# Minibinder mutations at a loop-rich surface of a DinB family protein

The binder covered a surface made mostly of loops on a DinB family protein from Phycisphaerae. Acidic side chains lay among prolines and aromatic rings there, with a short helical turn alongside. The binder was a helical miniprotein of 79 residues.

Target sequence: MTTSPLAGAILISWRRNGAYALRLVGDLTHAQMTAQPVPGVTMNHPAWVLSHLNVYAPIARALCEAAPFDDPADHPFGVKSTVVNDPGAYPDRRALIEEYRVLHDAAQAALERTDEAALAATNPLARWREMHPTVGDMLVTLMVKHESTHLGQLSAWRRAMGLPPVQV

Starting binder sequence: MGVYSKIFELFDRFKKGHPEKTEAFKEALAKERGKSLSEAEQALRLMFASMLAKMLKLFRSQGKSAEEFLKAVEEALSR

This is the structural model for those sequences.
């Protein structure tokens, strides 16, 4: 199988961010997963960030495979979701991390098997097409931009918590 | 309307159909977590929706449709 240049570029970011995400949460306690370190400010805490990322990794896999997926717009952990601080609203830390590893690895493997014709295909979700006409365009957003943005939010959250920086 | 929007509508229907149970859960959660009733309701709503989203994922893995899932949940909630 020959990996296209676009897929190869996405995979560099995806693999690095997968390792980075695990380092960002690796030293946290269960209680810290929903902590809000800045009074009066609701930050995207680690439980929400991982729950949110775990909505989109399966969609990236489905796009690679030309498989159906439900529109995530109103998903409980989707883009419009409210950050809730109750830890009972989220899977626990261990479950979130294991789910992240499984889903992230599956999306990686799917992209490694994706050819250029599949990447050039029309984005199957109409409301995404104006900004992301093709599957490849959408995968750049989901697997590079979106993940990097949220891992950056986690890095900022760690700083607000007074936690040491981790290797990017 | 997407399947996740319909899941939230099911929460509203459950709340309307079982107001005493819903208020009791909300009051207990608010007391246990030191939260307002409004915050407790937001948490309850998210707990309900996330549980159903997880069940939908399992239902889909069995090759069944979102429509079949919603019908089954509606039937269970009407009992």

All structures and outcomes described here came from computational prediction, and none was tested experimentally.

At the start, Tyr4 in the binder's first helix lay along the target loop from Asp70 to Pro76. In the third helix, Leu46 sat among the target's Pro76, Phe77, Val84, Ala89 and Tyr90. The binder's Arg33, Lys57 and Arg60 formed salt bridges with the target's Asp86, Glu99 and Asp70, respectively. Every mutation was made in the binder, and each design was compared with its parent sequence, the best one found up to that point.

## Design 1: Tyr4His

Tyr4His was predicted to be severely damaging. In the first helix, tyrosine had rested against the target's Asp70, Pro72, Asp74, His75 and Pro76, whereas the histidine variant could not be placed reliably on the target. Aromatic rings pack well against proline, and the smaller, more polar imidazole probably covered this loop less effectively. The parent sequence was kept.

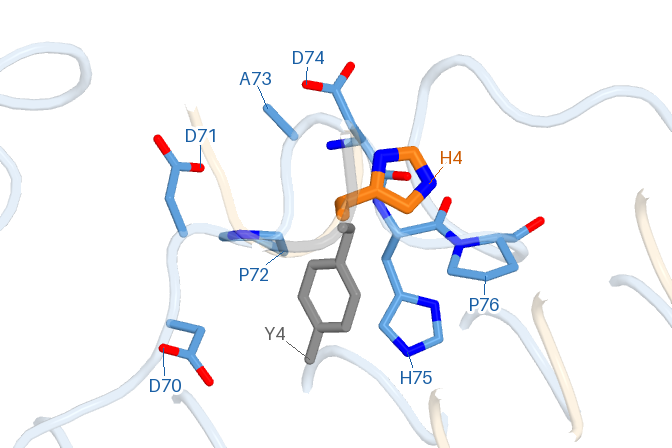
Tyr4His laid onto the parent's pose beside target residues Asp70 to Pro76, with the old side chain gray, the new one orange and the target blue. Dashes in these pictures mark polar contacts in a single prediction; the text goes by what most predictions agree on, which may be fewer bonds.

## Design 2: Ala43Lys

The prediction for Ala43Lys was also strongly damaging, and it was dropped. Lysine kept this third-helix position's contact with the target's Asp86 and added a salt bridge to it. However, binder Met47 lost the target's Gly88 and Ala89, and binder Tyr4 lost Pro76. Accommodating the long side chain may have disturbed packing worth more than the new charge pair.

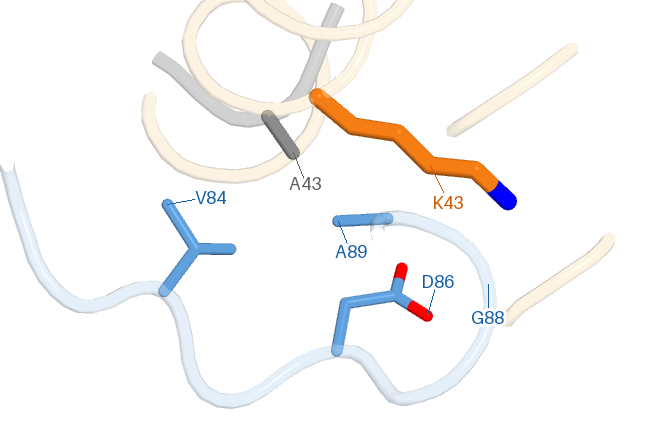
Ala43Lys with the target's Val84, Asp86, Gly88 and Ala89.

## Design 3: Met47Arg

Met47Arg was predicted to be advantageous and became the parent sequence. Arginine preserved methionine's packing from the third helix against the target's Gly88 and Ala89 while forming a salt bridge with Asp86. Binder Ser50 gained a hydrogen bond to the Ala89 backbone, and binder Arg33 shifted its packing from Asp86 to Pro87. Arginine plausibly suited the site because its hydrocarbon stem could stand in for methionine while its charged tip reached the acid.

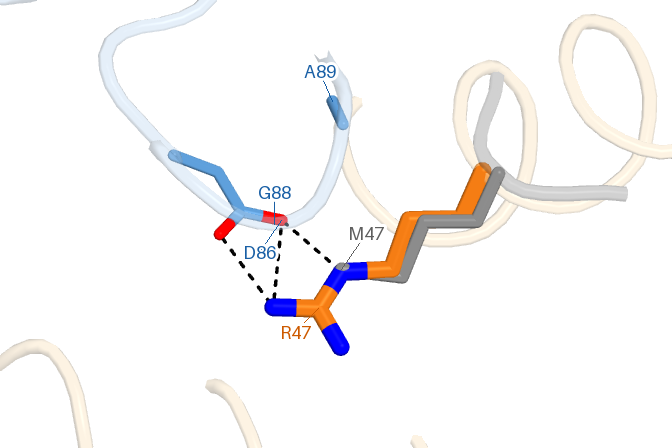
Met47Arg with the target's Asp86, Gly88 and Ala89.

## Design 4: Leu46Trp and Ala49Phe

Together, Leu46Trp and Ala49Phe were predicted to be highly damaging, and neither was retained. Leu46 had nestled in the hydrophobic patch around the target's Phe77, with binder Ala49 close against Pro76. With both enlarged, no dependable binding arrangement emerged. Crowding was a likely cause, although it could not be assigned to either ring alone.

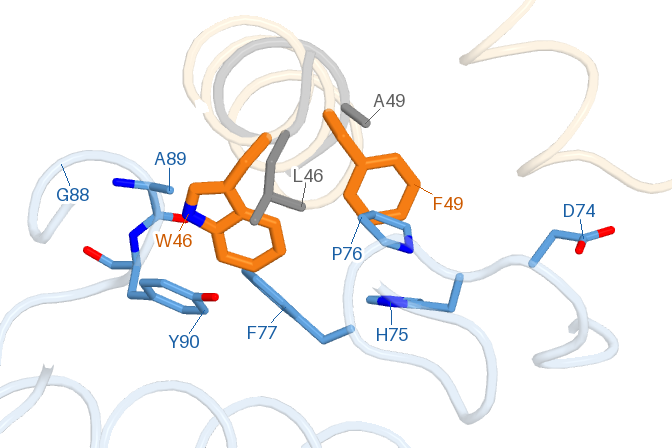
Leu46Trp and Ala49Phe laid onto the parent's pose, near the target's Pro76, Phe77, Ala89 and Tyr90.

## Design 5: Phe8Pro

Phe8Pro was predicted to be tolerated, with no gain that would replace the parent sequence. The first-helix phenylalanine had touched the target's Pro76, while proline made no consistent contact. Binder Ser5 and Ser50 lost their hydrogen bonds to the target, and binder Tyr4 picked up Asp71. The ring therefore seemed dispensable, though proline's tendency to disrupt helices made the tolerance surprising.

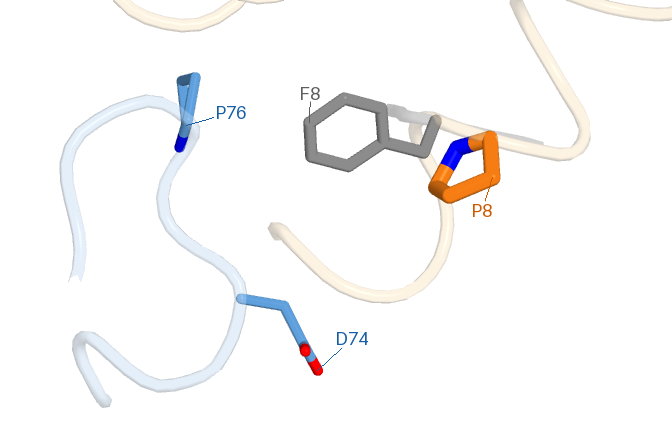
Phe8Pro with the target's Asp74 and Pro76.

## Design 6: Leu46Lys

A severely damaging prediction ruled out Leu46Lys. Leucine's contacts with the target's Pro76, Phe77, Val84, Ala89 and Tyr90 gave way to a complex with no well-defined arrangement. Burying a charge is costly, and this largely nonpolar patch probably offered lysine nothing to replace the water it would shed.

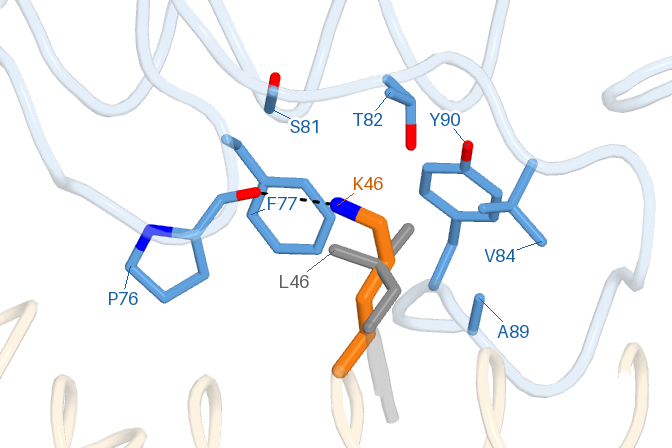
Leu46Lys with target residues including Pro76, Phe77, Val84, Ala89 and Tyr90.

## Design 7: Met1Gln

Met1Gln was predicted to be neutral, so the parent sequence stood. Neither residue made lasting contact with the target from the loop at the binder's N-terminus, which likely explained the indifference to a more polar side chain.

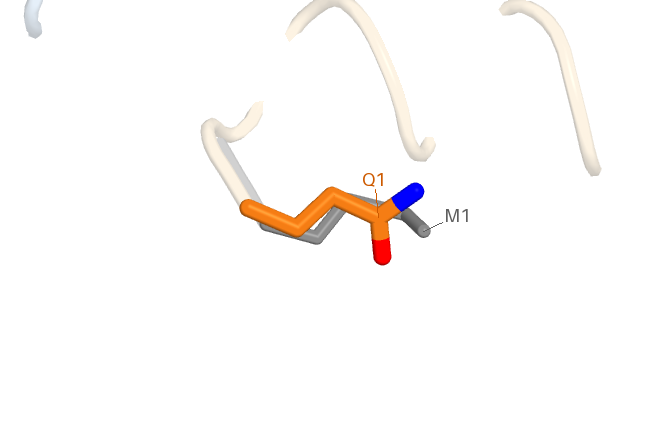
Met1Gln, with no target residue near enough to be drawn.

## Design 8: Ala49Lys and Ser50Val

Combining Ala49Lys with Ser50Val was predicted to be very damaging, and the pair was discarded. In the third helix, Ala49 had met the target's Pro76, while Ser50 touched Phe77 and hydrogen-bonded to the Ala89 backbone. The variant had no trustworthy placement. Lysine added bulk and charge, and valine removed the bonding hydroxyl, so either could have contributed.

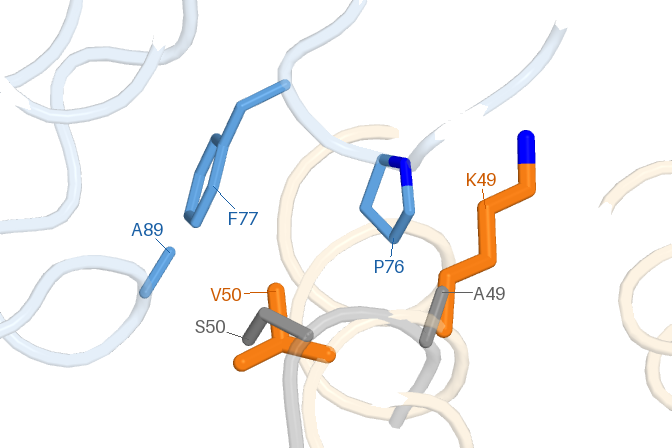
Ala49Lys and Ser50Val with the target's Pro76, Phe77 and Ala89.

## Design 9: Tyr4Ile

Tyr4Ile came out as severely damaging in the prediction and was set aside. Tyrosine's broad contact with the target's Asp70 to Pro76 loop was replaced by an uncertain placement of the whole binder. Neither hydrophobic isoleucine nor aromatic histidine had substituted for it, suggesting that the loop needed tyrosine's large flat ring, perhaps together with its hydroxyl.

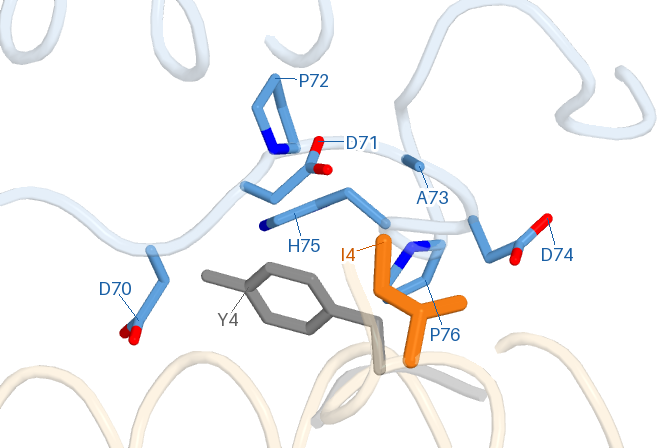
Tyr4Ile laid onto the parent's pose beside target residues Asp70 to Pro76.

## Design 10: Ala43Ser

Ala43Ser was predicted to be advantageous and joined Arg47 in the parent sequence. Serine lay against the target's Asp86 just as alanine had, and binder Tyr4 lost its contact with Asp70. These contacts did not explain the gain. A small polar residue may have suited the acidic neighbor without lysine's bulk, but no new hydrogen bond appeared.

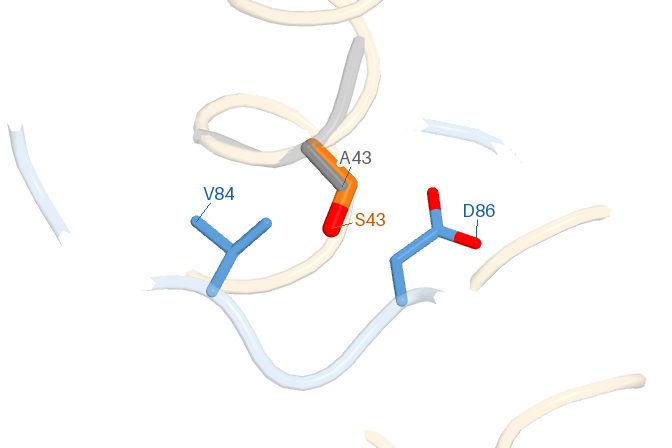
Ala43Ser with the target's Val84 and Asp86.

## Design 11: Gln42Pro

For Gln42Pro, the predicted effect was strongly damaging, and glutamine stayed. It had only grazed the target's Thr82 and Val84 from the third helix, and proline still brushed Val84. So small a contact change did not account for the result. Proline might have strained the helix, but that remained conjecture.

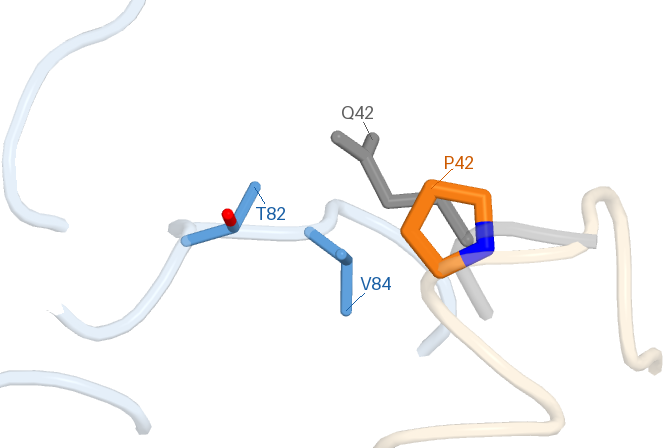
Gln42Pro with the target's Thr82 and Val84.

## Design 12: Gln42His and Leu46Gln

Gln42His with Leu46Gln was predicted to be damaging and was not adopted. His42 made only a glancing contact with the target's Val84. Gln46 kept Val84 and Ala89 and hydrogen-bonded to the Pro76 backbone, but lacked leucine's packing against Pro76, Phe77 and Tyr90. Binder Tyr4 and Ser5 gained packing against Asp70 and Asp74, respectively. Lost hydrophobic contact was a plausible cost, though the two mutations were not separated.

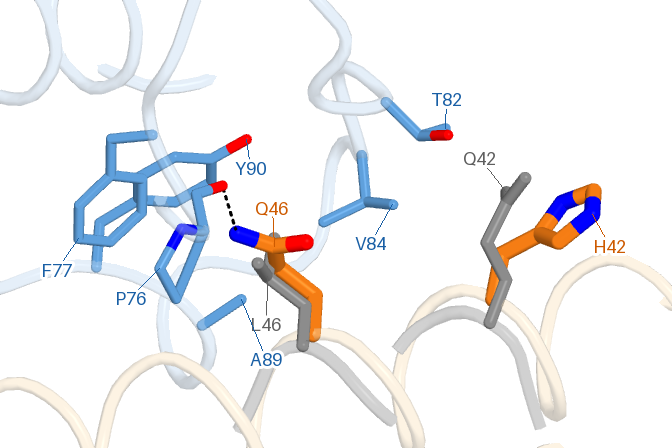
Gln42His and Leu46Gln with the target's Pro76, Phe77, Thr82, Val84, Ala89 and Tyr90.

## Design 13: Phe8Pro and Gln42Pro

Phe8Pro and Gln42Pro together were predicted to be tolerated, leaving the parent sequence in place. Pro8 again gave up the target's Pro76, which binder Ile7 now touched, and Pro42 skimmed Val84. Binder Ser5 exchanged its hydrogen bond to Asp74 for simple packing. The contacts did not reveal why Gln42Pro was so costly alone yet acceptable here, which argued against a simple explanation by helix strain.

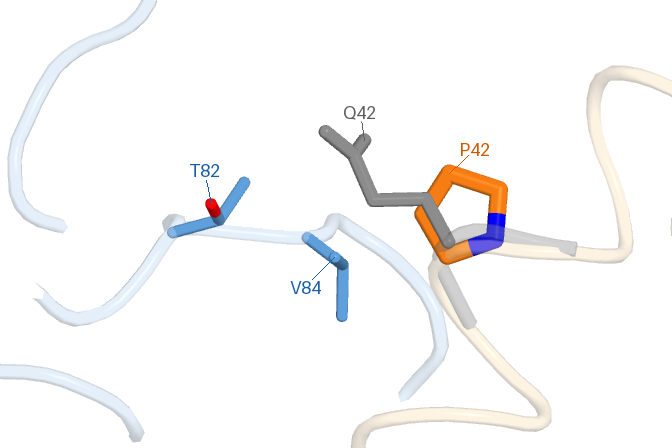
Gln42Pro with the target's Thr82 and Val84.

## Design 14: Arg33Lys and Arg47Met

The prediction for Arg33Lys with Arg47Met was damaging, so both arginines remained. In the second helix, Arg33 had touched the target's Pro87 and hydrogen-bonded to the Asn85 backbone, whereas Lys33 formed a salt bridge with Asp86. Met47 kept Gly88 and Ala89 but could not pair with that acid. Added contacts from binder Tyr4 and Lys35 did not rescue the design. The result fitted the earlier benefit of Arg47, although Lys33 may have shared responsibility.

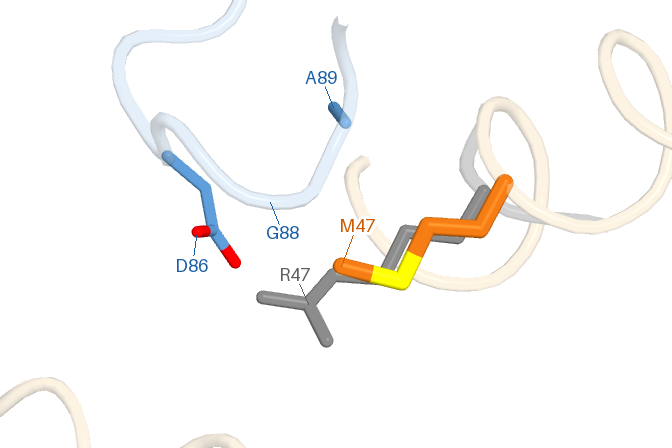
Arg47Met with the target's Asp86, Gly88 and Ala89.

## Design 15: Ala49Lys

On its own, Ala49Lys was predicted to be damaging and was rejected. Lysine still touched the target's Pro76, while binder Tyr4 gained Asp71 and binder Phe8 gained Asp74. The contacts showed no obvious defect, but a long, charged side chain with no salt-bridge partner may have fitted poorly against the proline. The milder loss than in Design 8 hinted that Ser50Val had added harm there, though the parent sequences differed.

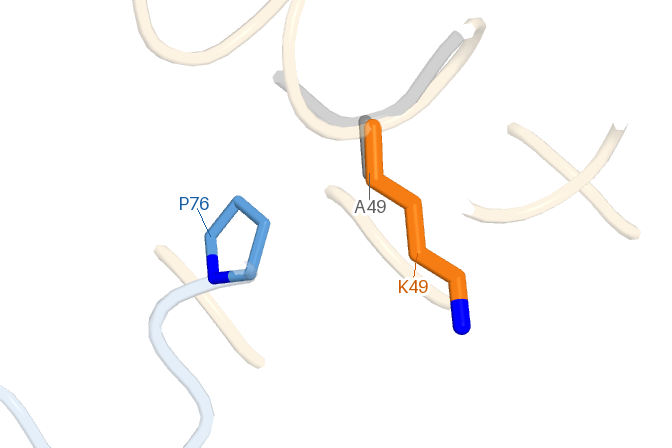
Ala49Lys with the target's Pro76.

## Design 16: Arg33Phe and Ala53Leu

Arg33Phe and Ala53Leu were jointly predicted to be advantageous, and both entered the parent sequence. Phe33 gave up arginine's hydrogen bond to the target's Asn85 backbone and lay against Asp86 and Pro87. In the third helix, Ala53 had reached only Pro76, while leucine also reached His75 and Phe77. Binder Tyr4 gained Asp70 and Asp71, and binder Ser50 lost Phe77. Both mutations brought nonpolar surface against target rings, a plausible source of the gain, but neither was tested alone.

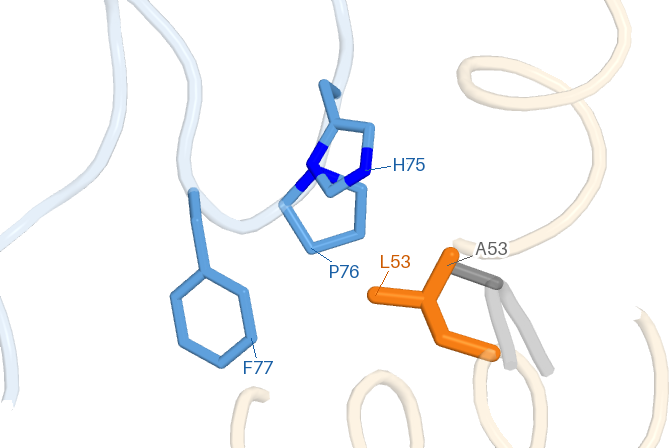
Ala53Leu with the target's His75, Pro76 and Phe77.

## Design 17: Arg60Glu

Arg60Glu was predicted to be tolerated but offered no advantage, and arginine was kept. The charge reversal in the third helix removed the salt bridge with the target's Asp70, leaving glutamate without a regular partner, and binder Tyr4 lost Asp71. The bridge apparently contributed little, as is common when water competes for both charges.

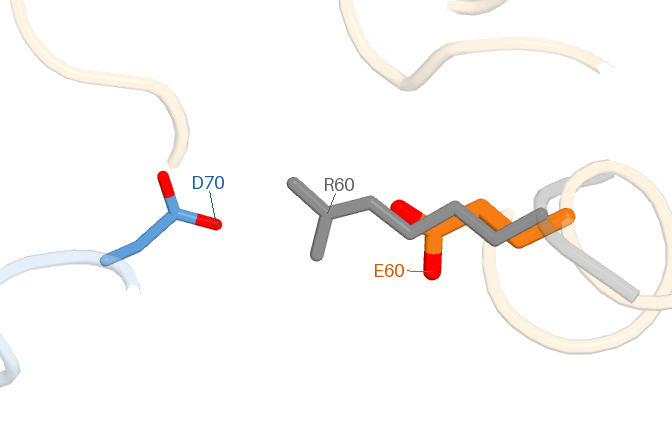
Arg60Glu with the target's Asp70.

## Design 18: Leu46Val

Leu46Val was likewise predicted to be tolerated, without displacing the parent sequence. Valine kept the target's Phe77 and Ala89, lost Pro76 and Tyr90, and gained Val84. Binder Ile7 reached Pro76, binder Lys35 hydrogen-bonded to the Asn85 backbone, and binder Tyr4 lost Asp71. The patch appeared to accept a smaller residue that remained aliphatic.

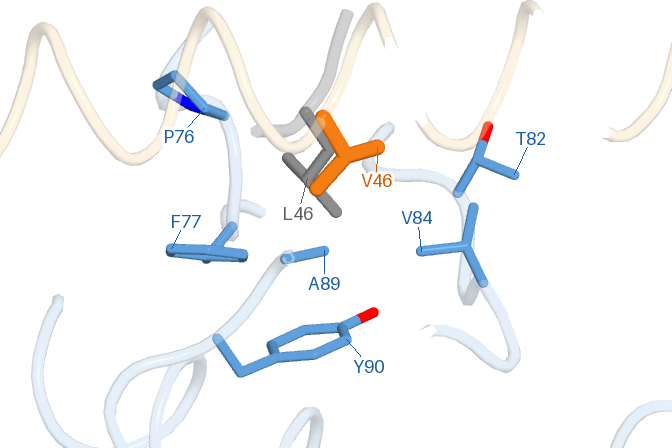
Leu46Val with the target's Pro76, Phe77, Thr82, Val84, Ala89 and Tyr90.

## The resulting binder and what the target favored

The best sequence overall was Design 16, carrying Arg33Phe, Ala43Ser, Met47Arg and Ala53Leu. It was predicted to be far better than the starting binder, with a confidently modelled interface.

Final binder sequence: MGVYSKIFELFDRFKKGHPEKTEAFKEALAKEFGKSLSEAEQSLRLRFASMLLKMLKLFRSQGKSAEEFLKAVEEALSR

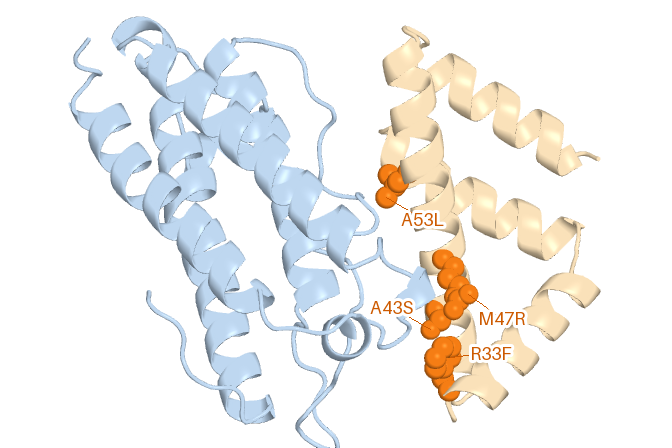
The whole final complex, with the target pale blue, the binder pale orange and the side chains that differ from the start as orange spheres.

The predictions favored an interface built around the target's Pro76 and Phe77. On the binder, this meant tyrosine at position 4 along the Asp70 to Pro76 loop, and leucine or valine at 46 in the hydrophobic patch. Alanine at 49 and serine at 50 were the safest choices beside them. Leucine at 53 and phenylalanine at 33, supported only as a pair, extended the packing over the target's His75, Phe77 and Pro87.

Near the target's Asp86, the predictions favored arginine at binder position 47, which combined packing with a salt bridge, and a small serine at 43. Binder positions 1, 8 and 60 accepted the substitutions tried, while the bridge from binder Lys57 to the target's Glu99 was never tested.

The predictions argued against histidine or isoleucine at binder position 4, lysine at 43, 46 or 49, and large aromatic rings at 46 and 49 together. Glutamine at 46 and valine at 50 remained suspect, and proline at 42 was risky. A new salt bridge or hydrogen bond was no guarantee of improvement, particularly when existing packing was lost with it.